# Nanobody changes against a Pseudonocardia ACT domain-containing protein

Target sequence: MTLLDDRRPSPGFRMHRRYEIVVSGGLTGALAAAETLRDCGLPVRDFSVEVREGIPYSSVFATVSMTDAEAPAFADRLRAHPSVLAVDPS

Starting nanobody (VHH) sequence: EVQLVESGGGLVQPGGSLRLSCAASGFDIEYWPASWVRQAPGKGLEWVATIRQDGNRKDYVDSVKGRFTISRDNAKKSLYLQMNSLRAEDTAVYYCARLMLYHAFSKYRGQGTLVTVSS

Structure prediction before any mutation:
Amino acid sequence: MTLLDDRRPSPGFRMHRRYEIVVSGGLTGALAAAETLRDCGLPVRDFSVEVREGIPYSSVFATVSMTDAEAPAFADRLRAHPSVLAVDPS
Amino acid sequence: EVQLVESGGGLVQPGGSLRLSCAASGFDIEYWPASWVRQAPGKGLEWVATIRQDGNRKDYVDSVKGRFTISRDNAKKSLYLQMNSLRAEDTAVYYCARLMLYHAFSKYRGQGTLVTVSS
Repeated sequence: MTLLDDRRPSPGFRMHRRYEIVVSGGLTGALAAAETLRDCGLPVRDFSVEVREGIPYSSVFATVSMTDAEAPAFADRLRAHPSVLAVDPS
Repeated sequence: EVQLVESGGGLVQPGGSLRLSCAASGFDIEYWPASWVRQAPGKGLEWVATIRQDGNRKDYVDSVKGRFTISRDNAKKSLYLQMNSLRAEDTAVYYCARLMLYHAFSKYRGQGTLVTVSS
């Protein structure tokens, strides 16, 4: 292997990426993020939601299998929903 | 590296005021909602307030509504909490955080600043 960017794995090489997705709207917002995850069609290795009474913001955590090429579109799609306030990593 | 540094805490009498500051470095805080969270002695973490990225939406826990004001200065990468009409039950260590939930709080929070409200 000479240079990583010359010799990158094919577009199909998949890595596990861990996301935190901050949502408004409590369980309703968390479900919206989950629907987006489902609709993206990428394999989800784990998934959890943290909703607390009296706090209007919640987090959705997911580990998602994707290629480097898929990552920007995935994050952008999550951010497109009005209940999604932030996605880490972007 | 991501750093958040709180300041402005101290001892104040009931009815008094304090202004807390939080300086952020190592990331673009303007892309994130930012929060104040507090921990009273012997108690768990309590969310206090959140301000959205553009500053146009502010949310507060009911016990501080009308008394506390969260604000941000994205150009200075800073978050503020103006605390008026302080009460003994506001005594706590106050933390700023990029996110307000336990996992995000642990990853993106400072060391806190102590506010003691006492006669």

The target was an ACT domain-containing protein from Pseudonocardia, possibly a single domain of it. The site lay mainly on its strands, where Val22, Tyr57, Phe61 and Leu85 offered nonpolar surface alongside the charged Arg52 and Asp88. A target loop added Ile55 and Pro56.

The starting binder used all three CDR loops and framework residue Trp47. Its CDR1 lay against target residues 86 to 88, CDR2 gathered around target Tyr57, and CDR3 combined packing with salt bridges to target Asp88. Numbering is sequential along each chain and follows no antibody scheme. All structures and binding outcomes here were computed, and none was tested by experiment.

## Trial 1: Asp59Met, Arg98Tyr, Leu99Trp, Met100Thr

These four changes gave a predicted loss against the starting design. Binder Asp59 had hydrogen-bonded to target Tyr57, and Arg98 had formed a salt bridge with target Asp88. Leu99 had covered target Val22, and Met100 target Ile55 and Tyr57. The variant could not be placed reliably, so the loss of the two polar contacts is only a plausible cause.

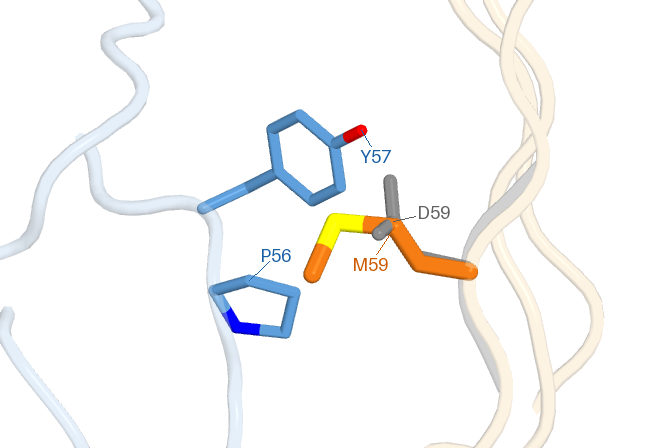
Asp59Met overlaid on the earlier pose, with the old side chain in gray, the new one in orange, and target Pro56 and Tyr57 in blue. These views use one predicted model apiece and draw its polar contacts as dashes; the description keeps to bonds found in a majority of the models.

## Trial 2: Trp32Tyr, Leu101Trp, Tyr102Trp, His103Arg

Predicted affinity rose with this set, and all four changes were carried forward. In CDR1, Tyr32 covered less of the target strand than tryptophan had, but added a hydrogen bond to target Asp88. In CDR3, position 101 traded target Ser59 for the nonpolar Ile55.

Where binder Tyr102 had touched only target Arg52, the larger Trp102 also reached target Glu50, Ile55, Ser58 and Phe61 and hydrogen-bonded to target Ser59. Binder Arg103 kept histidine's contact with target Phe61 and added a hydrogen bond to target Ser48. Broader aromatic packing and the new polar contacts probably helped, though no change was isolated.

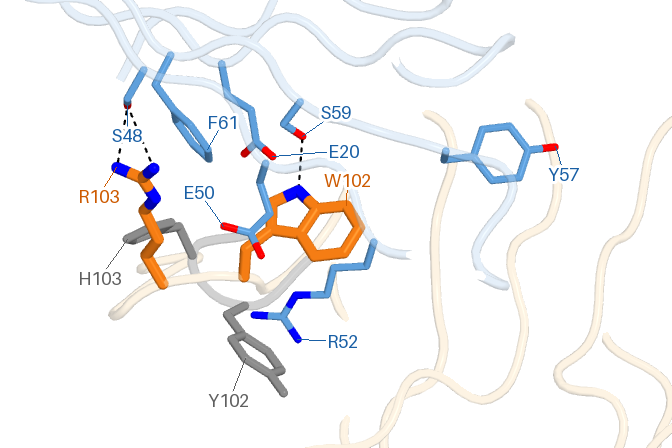
Tyr102Trp and His103Arg among target residues including Ser48, Glu50, Arg52, Ser59 and Phe61.

## Trial 3: Pro33Val, Gln53Lys, Trp102Phe, Phe105Trp

The variant scored far below the best design so far, and its position on the target was uncertain. Binder Pro33 had rested on target Ala86, Gln53 had bonded to the backbone of target Leu85, and Phe105 had made no lasting contact. Phenylalanine at 102 is smaller than tryptophan and lacks its ring NH, which may have cost both packing and the bond to target Ser59.

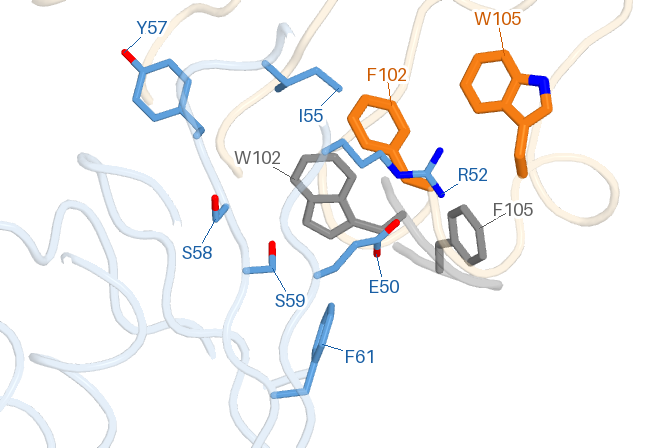
Trp102Phe and Phe105Trp, with target residues including Arg52, Ile55, Ser59 and Phe61.

## Trial 4: Thr50Ala, Arg52Gly, Leu99Ile, Arg103Ser

Together these changes made the modelled interaction much weaker. Binder Thr50 and Arg52 had both engaged target Tyr57, Leu99 had touched target Glu20, Val22 and Asp88, and Arg103 had reached target Ser48 and Phe61. No dependable pose emerged, but shortening three contacting side chains probably removed too much of the interface.

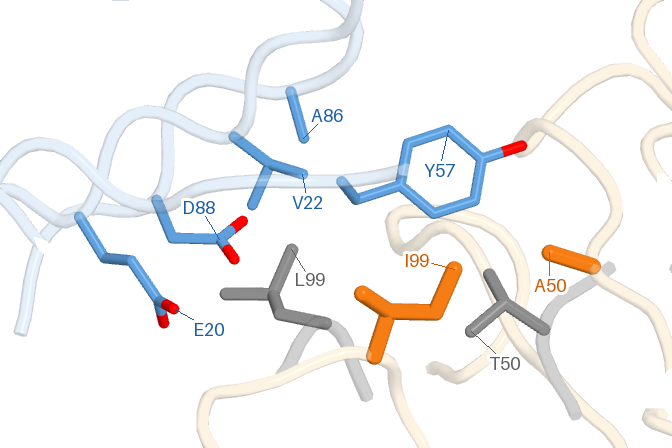
Leu99Ile and Thr50Ala, with target Glu20, Val22, Tyr57, Ala86 and Asp88.

## Trial 5: Arg98His, Trp102Arg

A large predicted loss followed this pair. Histidine is short and mostly neutral, a poor substitute for binder Arg98 in the salt bridge to target Asp88. Arginine at 102 put a flexible, charged chain where a broad ring had lain against target Arg52 and Ile55. Either change could have been responsible, and the new contacts remained unresolved.

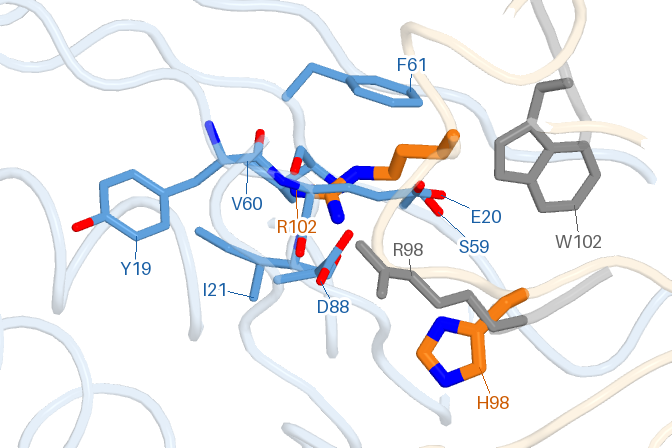
Trp102Arg and Arg98His overlaid on the earlier pose, with target residues including Glu20, Ser59, Phe61 and Asp88.

## Trial 6: Pro33Gly, Met100Pro

This pair brought a large predicted gain, and both changes were carried forward. Binder Pro33 had rested on target Ala86, whereas Gly33 made a backbone-to-backbone hydrogen bond with target Leu85. Glycine has the backbone NH and flexibility that proline lacks, which may have let CDR1 approach the strand. Binder Met100 had touched target Val22 and Tyr57, while Pro100 lay against target Glu20, Val22 and Asp88, perhaps also stiffening CDR3. Neither change was tried alone.

The binder shifted as a whole. Its Tyr31, Tyr32 and Trp47 gained contacts with target Arg79, Ala86 and Tyr57, respectively. Binder Arg52 gave up its hydrogen bond to target Tyr57 and bonded to the target backbone at Arg79, His81, Pro82 and Val84. Binder Gln53 switched its backbone partner from target Leu85 to Val84, and binder Trp102 and Arg103 now engaged target Glu20.

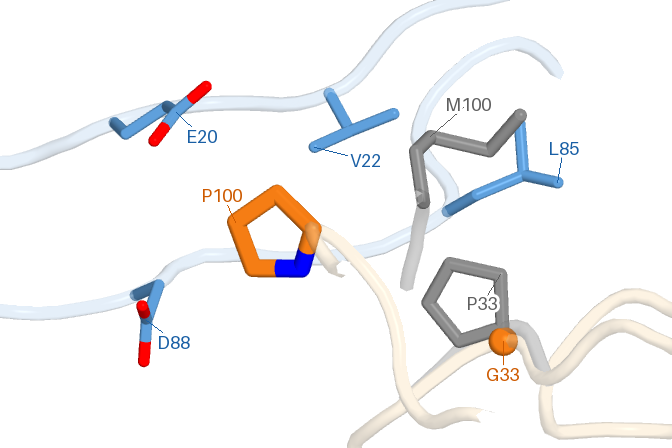
Met100Pro and Pro33Gly, with the old binder overlaid on the new pose beside target Glu20, Val22, Leu85 and Asp88.

## Trial 7: Thr50Asp, Arg52Ala

Predicted affinity fell sharply relative to the trial 6 design, now the best design so far. Alanine cannot supply the side-chain hydrogen bonds that binder Arg52 had made to the target backbone, and Asp50 put a charge where threonine had rested on target Tyr57. Both explanations are inferences, since the model settled on no clear arrangement.

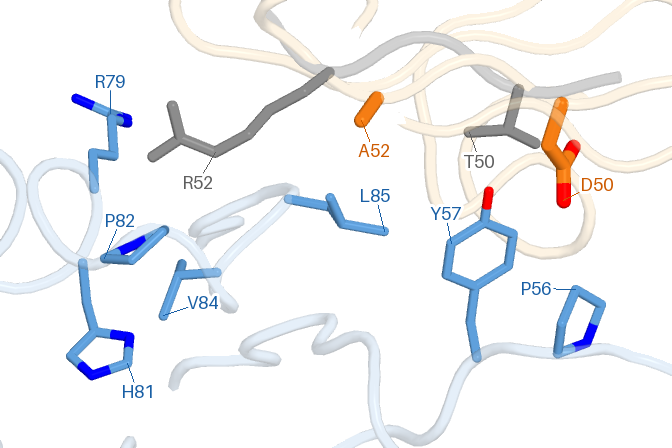
Arg52Ala and Thr50Asp, with target residues including Tyr57, Arg79, His81, Pro82 and Val84.

## Trial 8: Gln53Tyr, Asp59Phe, Leu99His, Trp101Phe

This combination scored far below the best design so far. Binder Gln53 and Asp59 had hydrogen-bonded to target Val84 and Tyr57, while binder Leu99 and Trp101 had covered target Leu85 and Ile55. Bulky rings may have fitted poorly at the two polar positions, although there was no reliable structure to confirm it.

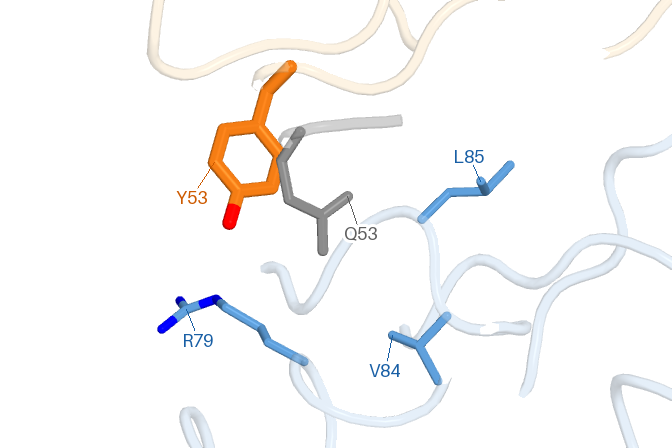
Gln53Tyr beside target Arg79, Val84 and Leu85.

## Trial 9: Arg52His, Arg57Lys, Trp101Phe, Phe105Leu

The modelled interaction became much weaker with these changes. Binder His52 still touched target Leu85 but made none of arginine's bonds to the target backbone, and binder Lys57 lost hold of target Ser24. Phe101 stayed on target Ile55, and position 105 still had no stable partner.

Elsewhere, binder Tyr32 left target Asp88, and new hydrogen bonds from binder Thr50 and Tyr108 apparently did not compensate. Even conservative-looking changes can remove contacts that depend on a side chain's reach and shape.

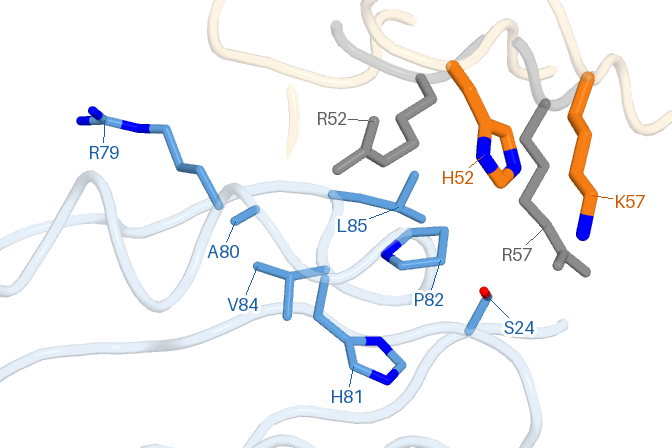
Arg52His and Arg57Lys, with target residues including Ser24, Arg79, Pro82 and Leu85.

## Trial 10: Ala34Met, Gln53Pro

The result was a large predicted loss. Binder position 34 had no lasting target contact before or after. Pro53 kept the packing against target Leu85 but lost glutamine's bond to target Val84, and neighbouring binder Arg52 lost its bonds to target Arg79, His81 and Val84. Proline may have reshaped CDR2, though an indirect effect of Met34 could not be excluded.

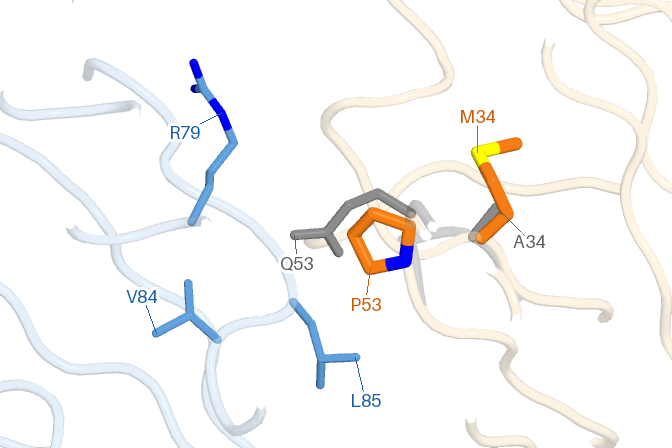
Gln53Pro and Ala34Met, with target Arg79, Val84 and Leu85.

## Trial 11: Tyr32Pro, Arg52Leu, Asp59Arg, Arg103Gly

With this set, predicted affinity fell steeply. Each replaced binder residue had made a polar contact: Tyr32 with target Asp88, Arg52 with the target backbone, Asp59 with target Tyr57, and Arg103 with target Glu20. Disrupting all three CDRs at once may explain why no convincing complex was found.

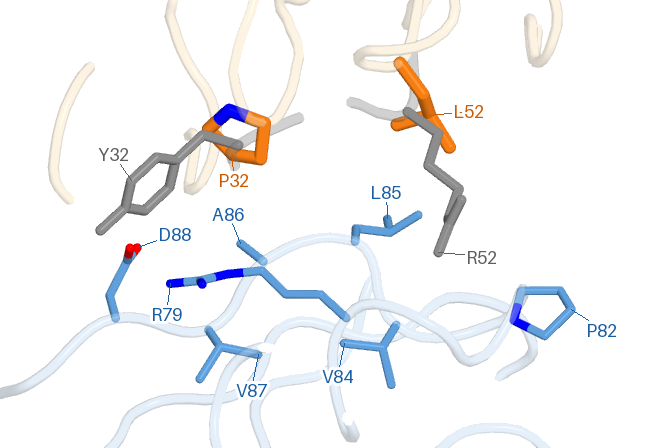
Arg52Leu and Tyr32Pro, with target residues including Pro82, Leu85, Ala86 and Asp88.

## Trial 12: Tyr31Phe, Gly33Leu, Arg52Lys, Asp59Tyr

These changes left the modelled interaction far weaker and its geometry uncertain. Leucine may have crowded the spot where binder Gly33 had bonded to target Leu85, and lysine lacks the branched, planar head with which binder Arg52 could span several backbone groups. The contacts of binder Tyr31 with target Arg79 and binder Asp59 with target Tyr57 may also have suffered.

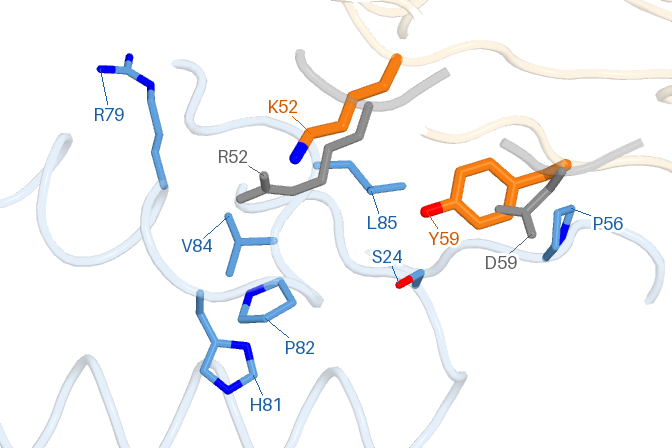
Arg52Lys and Asp59Tyr, with target residues including Ser24, Pro56, Pro82 and Leu85.

## Trial 13: Arg52Phe, Gln53Pro

The pair scored about level with the best design so far and was not carried forward. Both binder positions lost their hydrogen bonds to the target backbone. Phe52 instead lay against target Ser24 and Leu85, and Pro53 also touched that leucine. Binder Trp47 lost its packing with target Tyr57, as did binder Arg57 with target Ser24. Nonpolar packing by the new pair may have offset these losses, so arginine was not the only workable residue at binder position 52.

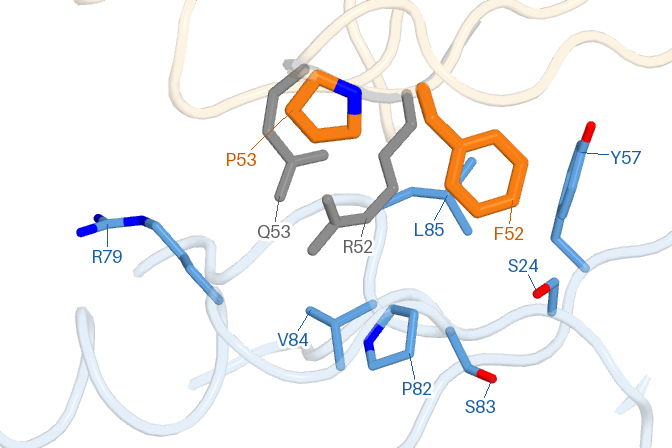
Arg52Phe and Gln53Pro, with target residues including Ser24, Tyr57, Val84 and Leu85.

## Trial 14: Gln53Pro, Phe105Leu

Predicted affinity fell a long way with this pair. Binder Pro53 again kept target Leu85 and lost the bond to target Val84. Position 105 remained without a stable contact, yet binder Tyr32 came away from target Ala86 and Asp88. Binder Leu99 gained target Val22 and binder Tyr108 bonded to target Asp88, which seemingly did not make up for the disturbance in CDR1 and CDR2.

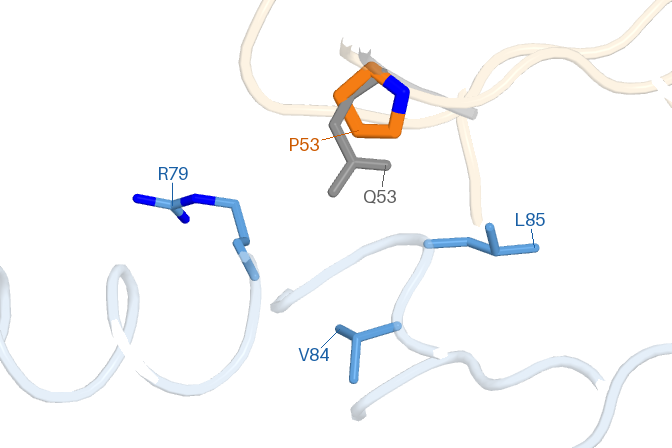
Gln53Pro beside target Arg79, Val84 and Leu85.

## Trial 15: Glu30Ser, Gln53Pro

This variant scored far below the best design so far. Neither residue at binder position 30 held on to the target, and Pro53 retained only the packing against target Leu85. Binder Arg57 lost its packing with target Ser24 and binder Trp102 its bond to target Glu20, while binder Thr50 gained a bond to target Tyr57. These contacts do not fully explain why the outcome differed so much from trial 13.

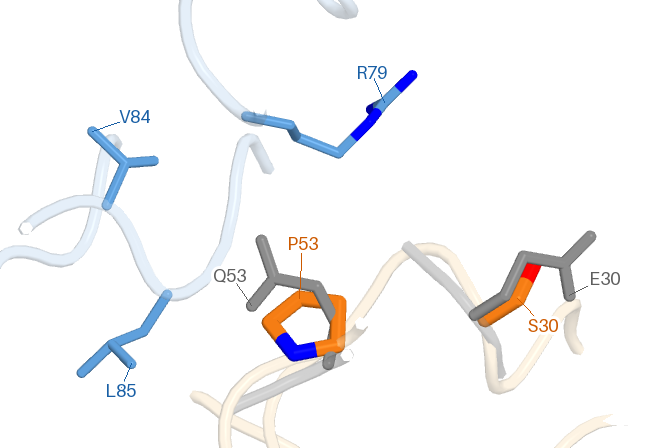
Gln53Pro and Glu30Ser, with target Arg79, Val84 and Leu85.

## Trial 16: Arg52Phe, Gln53Glu, Pro100Tyr, Arg103Lys

A large predicted loss accompanied these changes, and no pose could be trusted. Since binder Phe52 had been tolerated beside Pro53, its new partners may have mattered. Glu53 lacks glutamine's donor for the backbone of target Val84. Tyr100 may have been too bulky for proline's place against target Glu20, Val22 and Asp88, and Lys103 kept the charge but altered the shape facing target Glu20.

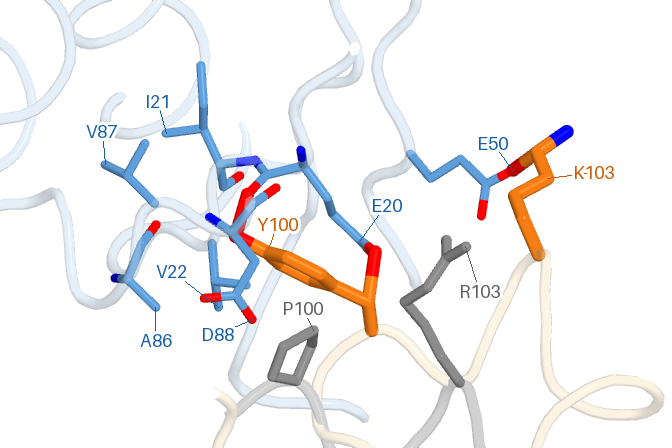
Pro100Tyr and Arg103Lys, with target residues including Glu20, Val22, Glu50 and Asp88.

## Trial 17: Tyr31Glu, Trp101Ile

The two changes greatly weakened the modelled interaction. Binder Tyr31 had leaned on target Arg79, and binder Trp101 on target Ile55. Glutamate might in principle pair with that arginine, and isoleucine remains nonpolar, but the variant had no well-defined placement. The broad surface of one or both rings may have mattered more.

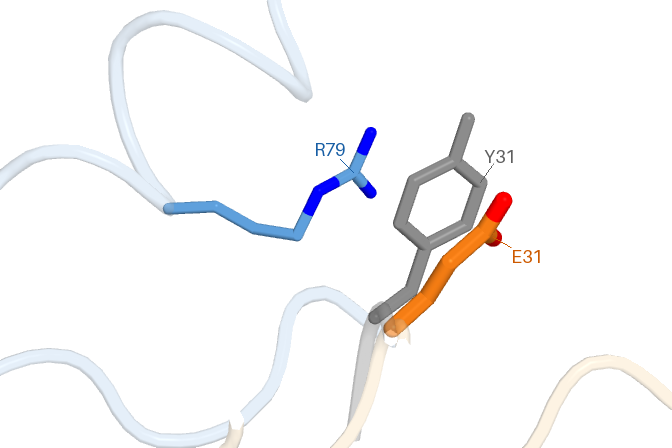
Tyr31Glu overlaid on the earlier pose, beside target Arg79.

## Trial 18: Tyr31Glu, Arg57Gly, Pro100Met, Trp102Phe

Predicted affinity fell far below that of the best design so far. The changes removed the binder's ring against target Arg79, its side chain reaching target Ser24 and its proline over target Val22. Phe102 also lacked a side-chain donor to replace tryptophan's bond to target Glu20. With the new contacts undetermined, no single cause could be picked out.

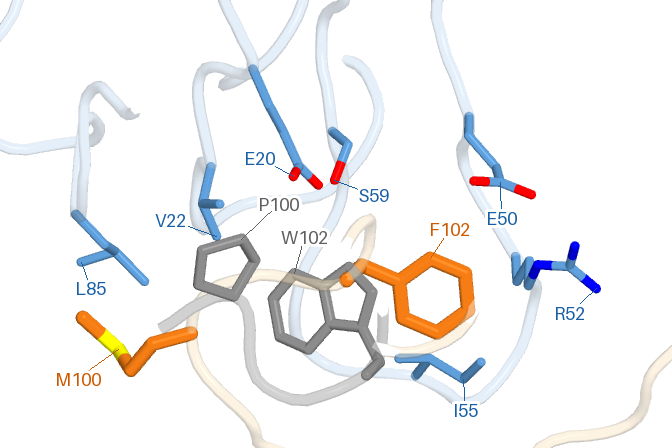
Trp102Phe and Pro100Met, with target residues including Glu20, Val22, Arg52 and Ile55.

## Retained changes: Trp32Tyr, Pro33Gly, Met100Pro, Leu101Trp, Tyr102Trp, His103Arg

The best design overall came from trial 6 and included the changes from trial 2. It scored far above the starting design, and its interface was predicted with confidence.

Final sequence: EVQLVESGGGLVQPGGSLRLSCAASGFDIEYYGASWVRQAPGKGLEWVATIRQDGNRKDYVDSVKGRFTISRDNAKKSLYLQMNSLRAEDTAVYYCARLPWWRAFSKYRGQGTLVTVSS

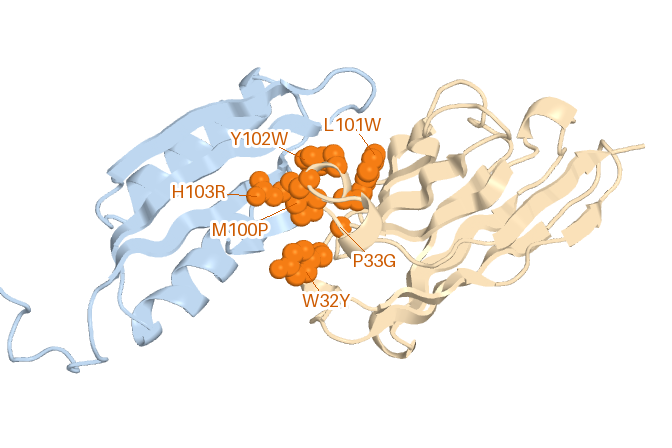
The whole final complex, with the target in pale blue, the binder in pale orange, and side chains that differ from the start as orange spheres.

## What this target wants from a binder

In CDR1, the predictions favored tyrosines at 31 and 32 for target Arg79 and Asp88, with Gly33 bonding to the backbone of target Leu85. In CDR3, they favored a compact Pro100 over target Val22 and broad tryptophans at 101 and 102 around target Ile55. Binder Leu99 covered target Leu85, while binder Arg98 and Arg103 paired with the acidic target residues Asp88 and Glu20.

Binder Trp47, Thr50 and Asp59 surrounded target Tyr57, and binder Arg57 bonded to target Ser24. At binder positions 52 and 53, the predictions favored arginine and glutamine as donors to the target backbone from Arg79 to Val84, with phenylalanine plus proline a roughly equal alternative.

The predictions disfavored Pro53 in its other pairings, along with sets that shrank the contacting aromatic rings of the final design, removed its salt bridges or added bulk at binder positions 33 and 100. Every trial combined changes, so these preferences are better supported for combinations than for any one residue.